User: The target is a GyrI-like small molecule binding domain-containing protein from Enterococcus.

Target sequence: MEFSYQRVKKDDRAIIGVQGIGDVLTSEEWVPTLWFSLEEKLPDILEQLAIPEESIPCWGIMSDAKEWLSPWIDGEGLYLAGIDVPLQMTCPPGWHRSILPAMEYIVIRTTIPLVSEAVRFLFETVVPDEGIEIIGAIQEYYGPDYLPGEISLYAPINMG

Starting minibinder sequence: MLSEEKMERFREVLRPYRRPYPILLRVFFRIYEDGERRGLSPEEIKEVAKERFERIKKNLNEKQAKIVDDMVEKMEEVFEQ

This is the structural model for those sequences.
């Protein structure tokens, strides 16, 4: 199966939200609670964000538990359900903040049922065709204008 | 897999739930598509889903658990159309 993709560069960025630690095999049991927690917390900071709540893009940031932003393939990992904020924003009490360094990504916009196929396409087709290497965990993006079940996969390929 | 019409219907019923809906929809689709591929009956698939969402709800407060129940009911109604 083939997918459209593009290269995207992003500068250093701050993500704030709700972070959990757990095993990849049980992630469907504990990751949803992070998103519910984020939804409950967001009203507390809406005035600081300076954008309408319905316009807030959301991220699922994944990492191996032992090395920040390394691929989370098996065992224990970190998941941050969060939003982009200005780098200088003070992290509110009870929130987690992570800094993602400037990176270049391969980005695939797809649907949730096709995520496994899109990841396979990334590694089996895009990587060899572009002559690139995936250097970190694939991150999830949920845009405010996305249809239900739509997702973008951000696969880091370069620092800087 | 899903028609454009059915995807639009999912969007309509799930929009009020905002940020949790993509993750719960992800769990829902995995259960139902896997169950159909395995040849499970609709009733067997609903039982698998009930058990999985009960485990999710163990980590949620009462208000959030009611939201999960409501979302699951709506997703099942759309899927069965």
């Amino acid at each position: 199966m083939e997918f459209s993709y593009q290269r995207v560069k992003k500068d250093d960025r701050a993500i704030i939200g709700v972070q959990g630690i757990g095993d990849v095999l049980t992630s469907e049991e504990w990751v949803p609670t992070l998103w519910f927690s984020l939804e409950e917390k967001l009203p507390d900071i809406l005035e600081q964000l300076a954008i309408p709540e319905e316009s807030i893009p959301c991220w699922g940031i994944m990492s191996d538990a032992k090395e920040w932003l390394s691929p989370w393939i098996d065992g224990e990992g970190l998941y941050l359900a969060g939003i982009d904020v200005p780098l200088q924003m003070t992290c509110p009490p009870g929130w987690h903040r992570s800094i993602l360094p400037a990176m270049e990504y391969i980005v695939i916009r797809t649907t949730i049922p096709l995520v496994s196929e899109a990841v396979r396409f990334l590694f089996e087709t895009v990587v060899p065709d572009e002559g690139i290497e995936i250097i970190g965990a694939i991150q999830e993006y949920y845009g405010p204008d996305y249809l239900p079940g739509e997702i973008s996969l951000y696969a880091p390929i370069n620092m800087g | 897999m899903l028609s454009e019409e059915k995807m639009e219907r999912f969007r309509e019923v799930l929009r009020p739930y905002r940020r949790p809906y993509p993750i719960l929809l992800r769990v829902f689709f995995r259960i139902y598509e896997d169950g159909e591929r395995r040849g499970l009956s609709p009733e067997e698939i609903k039982e698998v889903a009930k058990e999985r969402f009960e485990r999710i709800k163990k980590n949620l407060n009462e208000k959030q658990a009611k939201i999960v129940d409501d979302m699951v009911e709506k997703m099942e109604e759309v899927f069965e159309q």

Expert: Every structure and every effect on binding discussed here comes from computation, with no experiment behind it.

User: In the first trial, is the binder mutation R19E likely to be harmful to binding?

Expert: Yes, likely harmful. From a binder loop, R19 forms salt bridges with the target's E39 and E53 and lies against W35, L42 and C58. Glutamate keeps only the C58 contact. A negative side chain probably suits this acidic spot poorly. The starting design stays the best so far.

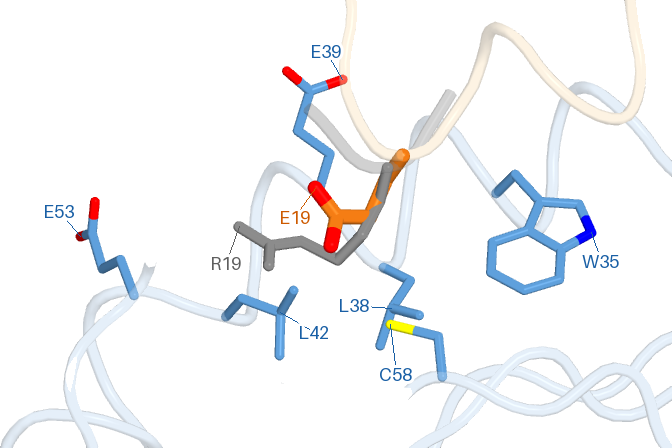
R19E, with the old side chain in gray, the new one in orange, and target residues including W35, E39 and E53 in blue. Each close-up shows one of several predicted models, with close polar atoms joined by dashes; the text follows the consensus of the predictions, so the two can differ.

User: Is R19K predicted to strengthen or weaken the complex?

Expert: It is predicted to weaken it. Lysine keeps the positive charge, yet it trades arginine's salt bridges and packing for a hydrogen bond to the backbone of the target's I56. Charge alone seems insufficient here, and arginine's longer reach and broad, flat tip may be what engages E39 and E53 together.

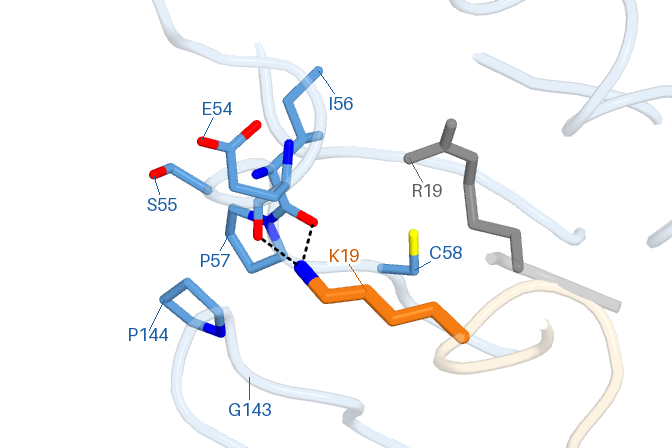
R19K, shown with target residues including I56, P57 and C58.

User: Classify the predicted effect of R18H+L24F on binding as increased, decreased, or unchanged.

Expert: Decreased. In the binder's loop, R18 pairs with the target's E53, whereas the mostly uncharged histidine only grazes E39. In helix 2, F24 keeps leucine's contact with the target's F36 and also reaches P32. The lost salt bridge is a plausible cost, but the mutations come together, so their effects cannot be separated.

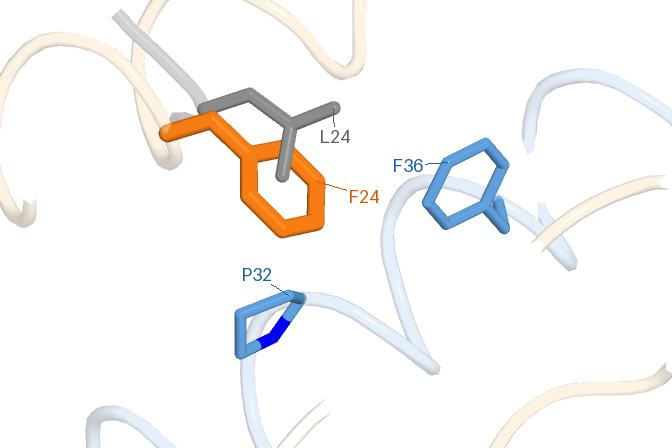
L24F, shown with the target's P32 and F36.

User: I only have budget for variants predicted to improve binding. Does Y21F+R26E qualify?

Expert: It doesn't; predicted binding goes down. Both positions are in the binder's helix 2. Y21 rests against the target's P148, while phenylalanine, lacking the hydroxyl, finds no stable partner. E26 still touches the target's I112, but reversing the charge removes the salt bridge R26 makes with E140. Either loss could contribute.

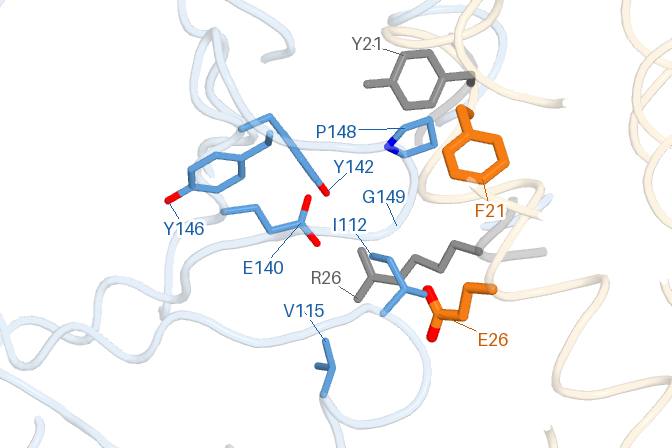
Y21F+R26E, shown with target residues including I112, E140 and P148.

User: Up, down, or flat: how is R18P expected to affect binding?

Expert: Down. Proline gives up the salt bridge with the target's E53 and makes no lasting contact in its place. It also restricts the backbone of the binder's loop. Since the histidine variant loses the same bridge, a positive charge at position 18 appears useful.

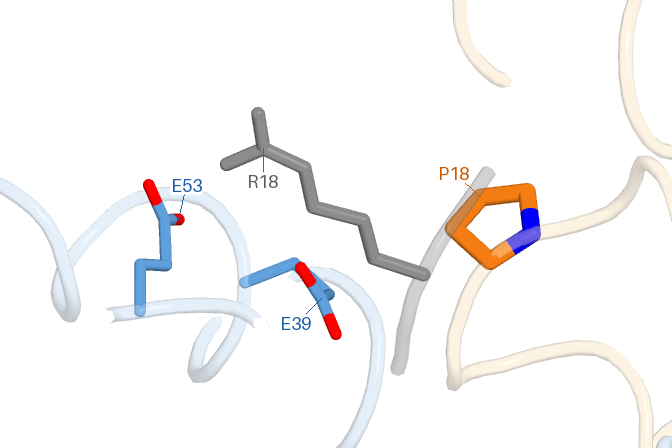
R18P, shown with the target's E39 and E53.

User: Is P22M+R26L likely to hurt binding?

Expert: No, likely neutral. In the binder's helix 2, P22 touches the target's Y142, and the longer methionine extends that to I112, P148 and G149. L26 gives up the E140 salt bridge but sits against I112 and V115. Added nonpolar contact may offset the lost charge pair. With no net gain, the starting design remains the best so far.

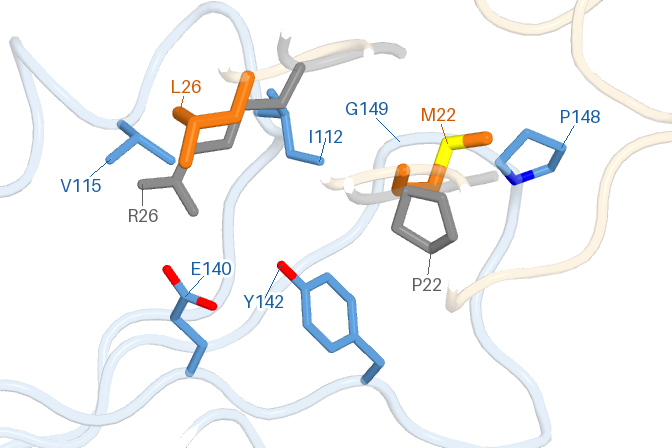
P22M+R26L, shown with target residues including I112, V115, E140 and Y142.

User: Would F29M be expected to strengthen or weaken the complex?

Expert: It is expected to strengthen it. Both side chains meet the target's P113 from the binder's helix 2, so the local contact does not explain the gain. Elsewhere, the binder's L2 reaches P113 and its R11 hydrogen bonds to the backbone of P148, while R11 leaves the target's L147 and R19 leaves W35. Flexible methionine may let the binder settle differently. This becomes the best design so far, and F29M is carried forward.

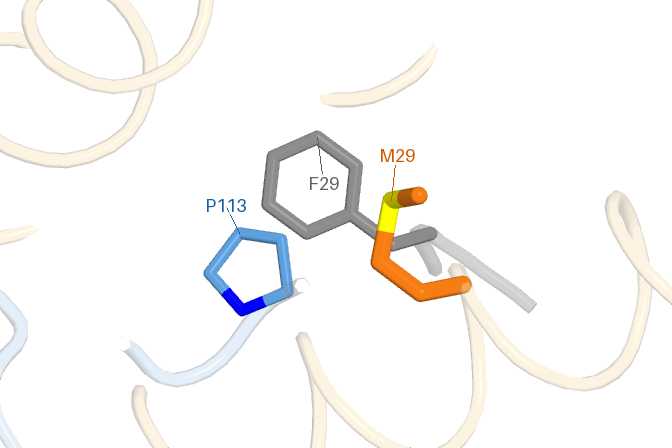
F29M, shown with the target's P113.

User: With P20E+E33M added to that design, is predicted binding increased, decreased, or unchanged?

Expert: Greatly decreased. P20, at the start of the binder's helix 2, lies against the target's F36 and E39. Glutamate keeps those contacts but puts a negative charge beside E39, and the binder's R18 loses the salt bridge it has with E39 in the best design so far. Further along the helix, E33 only skims the target's P113 and S116, and M33 has no consistent contact. Repulsion at position 20 is the likelier cause, though it is not tested alone.

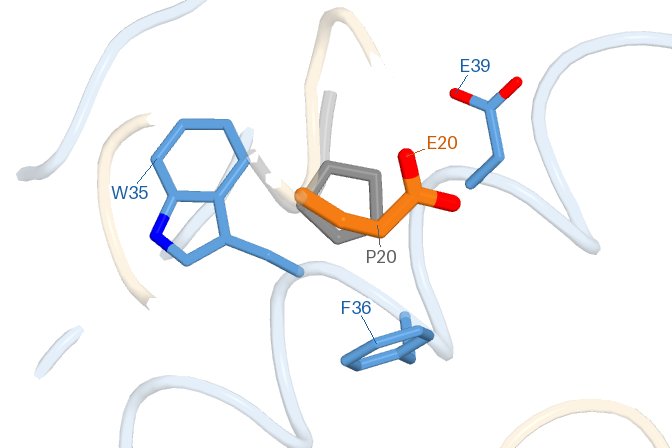
P20E, shown with the target's W35, F36 and E39.

User: Does R19E+I23V qualify for my budget as a predicted improvement?

Expert: It doesn't; predicted binding falls sharply. In the best design so far, R19 pairs with the target's E39 and E53, hydrogen bonds to the E53 backbone, and touches L42, C58 and Y146. E19 retains only L42 and brings a like charge close to E39, while the binder's R18 also loses its hold on E39. In helix 2, the smaller V23 keeps the target's P32 and W35 but no longer reaches V31. R19E is already unfavorable alone in the starting design, so it probably accounts for part of the drop.

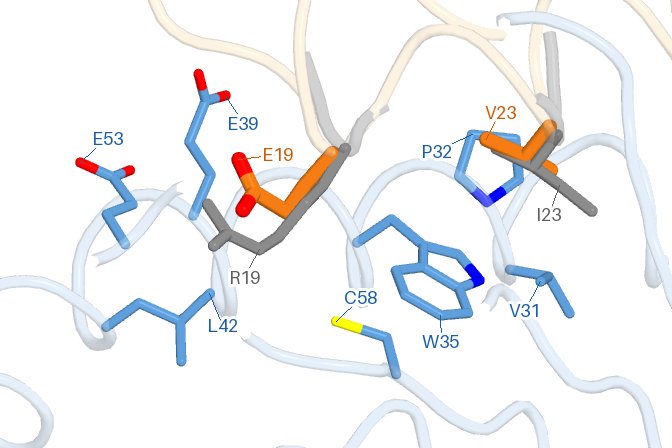
R19E+I23V, shown with target residues including V31, W35, E39 and E53.

User: Does R19Y+I56L send predicted binding up, down, or leave it flat?

Expert: Down. Tyrosine lays its ring against the target's W35, C58 and Y142, but it cannot replace arginine's salt bridges, and the binder's R18 again lets go of E39. In the binder's helix 3, L56 touches the target's E29 and P32 just as isoleucine does. The contacts point toward position 19, without ruling out a cost at 56.

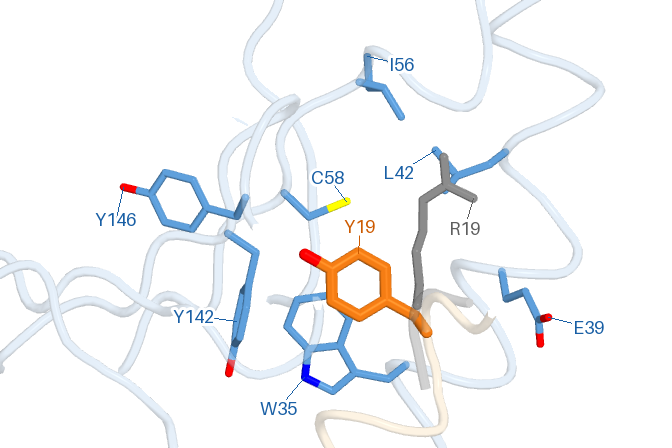
R19Y, shown with target residues including W35, E39, C58 and Y142.

User: Is R11Y+R19Y likely to be harmful to binding?

Expert: Yes, likely very harmful. In the binder's helix 1, R11 hydrogen bonds to the backbone of the target's P148 and touches P148 and G149. Y11 rests against L147 and P148 without that bond. Y19 this time contacts the target's E39, L42, E53 and C58 and keeps the hydrogen bond to the E53 backbone, but it has no charge to pair with the glutamates. Losing polar interactions at both sites may explain the size of the drop.

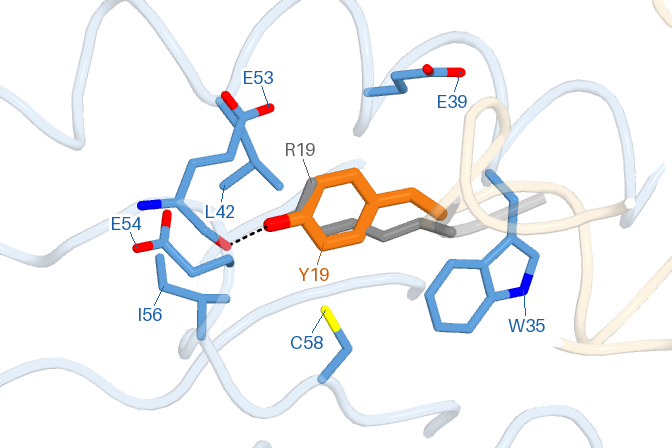
R19Y, shown with target residues including E39, L42, E53 and C58.

User: Is R55W predicted to strengthen or weaken the complex?

Expert: It is predicted to weaken it greatly. From the binder's helix 3, R55 both lies against the target's E29 and forms a salt bridge with it. Tryptophan keeps the contact but loses the charge pairing. This suggests that a bulky ring is a poor substitute for a positive partner beside E29.

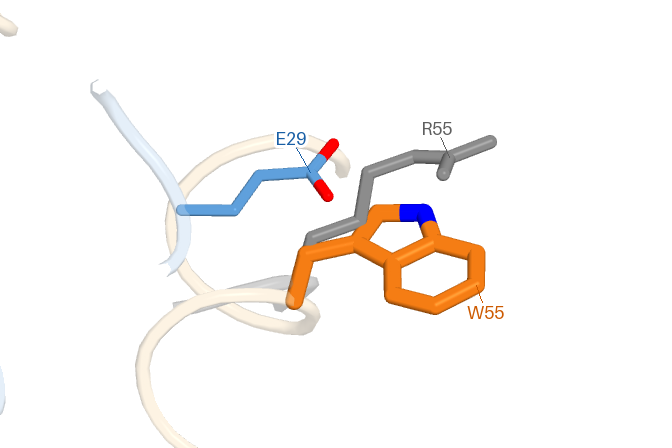
R55W, shown with the target's E29.

User: Classify predicted binding for V27E+M29L as increased, decreased, or unchanged.

Expert: Decreased, by a large margin. In the binder's helix 2, V27 sits against the target's E28. Glutamate there places negative charges side by side, and the binder's R30 loses its salt bridge with E28. L29 touches the target's P113 as methionine does. Disruption around E28 is the more visible explanation, but the leucine may also contribute.

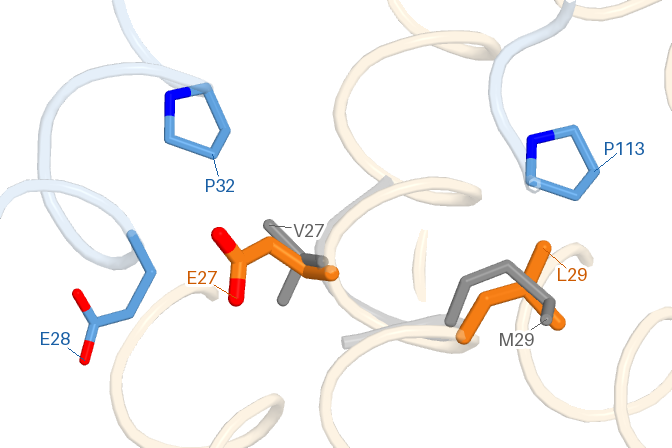
V27E+M29L, shown with the target's E28, P32 and P113.

User: Under the same budget rule, does R11Q+Q64R qualify?

Expert: It qualifies; predicted binding goes up. Q11 preserves arginine's hydrogen bond to the backbone of the target's P148 and its contacts with P148 and G149, so that bond needs no positive charge. In the binder's helix 4, Q64 touches the target's F36 and hydrogen bonds to E40. R64 keeps F36, forms a salt bridge with E40, and adds hydrogen bonds to S37 and to the side chain and backbone of T33. That richer network plausibly drives the gain, although neither mutation is tested alone. Both join F29M in the new best design so far.

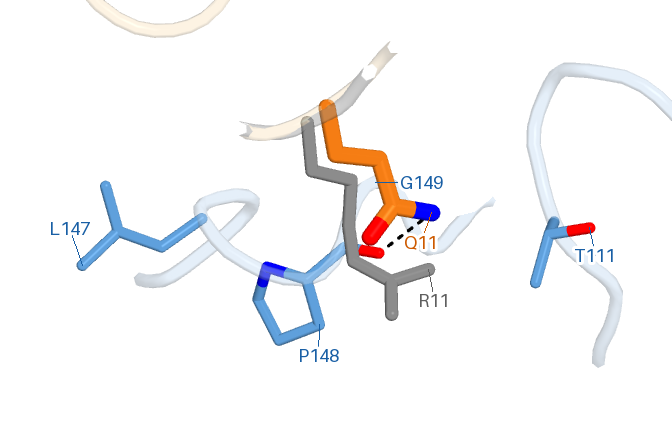
R11Q, shown with the target's T111, L147, P148 and G149.

User: Up, down, or flat: what is predicted for V27S on that design?

Expert: Down, steeply. Serine replaces valine's packing against the target's E28 with a hydrogen bond to it, and some contacts of the binder's helix 1 shift around the target's L114 and L147 to G149. The new bond apparently does not repay the lost nonpolar contact. Together with the glutamate variant, this suggests position 27 prefers a nonpolar side chain, even beside an acidic residue.

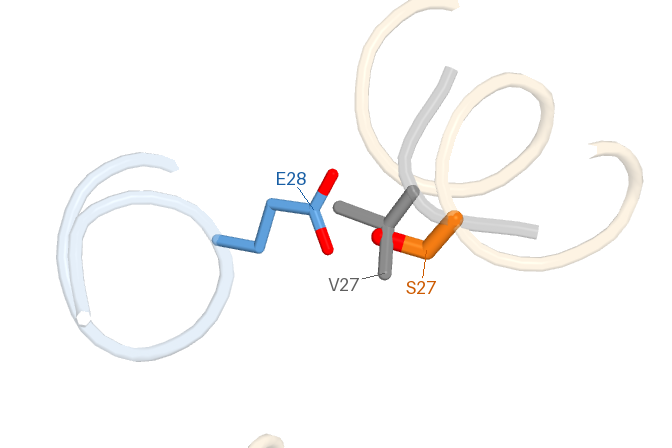
V27S, shown with the target's E28.

User: Which design is best overall, and what does this target want from a binder?

Expert: The best carries R11Q+F29M+Q64R. It is predicted to bind far better than the starting design, and its interface is modelled with confidence.

Final sequence: MLSEEKMERFQEVLRPYRRPYPILLRVFMRIYEDGERRGLSPEEIKEVAKERFERIKKNLNEKRAKIVDDMVEKMEEVFEQ

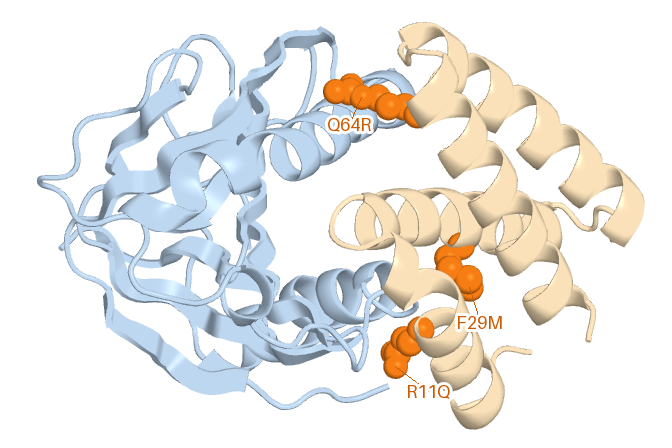
The final complex, with the target in pale blue, the binder in pale orange, and side chains that differ from the start as orange spheres.

The predictions favor a binder that covers the target's nonpolar patches and meets its glutamates with arginine. Binder R18 and R19 engage the target's E39 and E53, R55 pairs with E29, and R64 pairs with E40 while hydrogen bonding to T33 and S37. The binder's R30 and R52 face E28, though neither is varied. R26 pairs with the target's E140, but leucine there is tolerated alongside P22M.

For packing, the predictions favor valine at binder position 27, against the target's E28, and methionine over phenylalanine at 29, against P113. Binder P20, I23, L24, L60, I67 and V68 cover the target surface formed by P32, W35 and F36. Position 11 appears to suit a side chain that can donate a hydrogen bond to the target's P148 backbone, such as glutamine or arginine.

The predictions argue against acidic side chains at binder positions 19, 20 and 27, close to the target's glutamates, and against serine at 27. They also disfavor giving up the arginines at 18, 19 and 55, and at 19 even lysine falls short.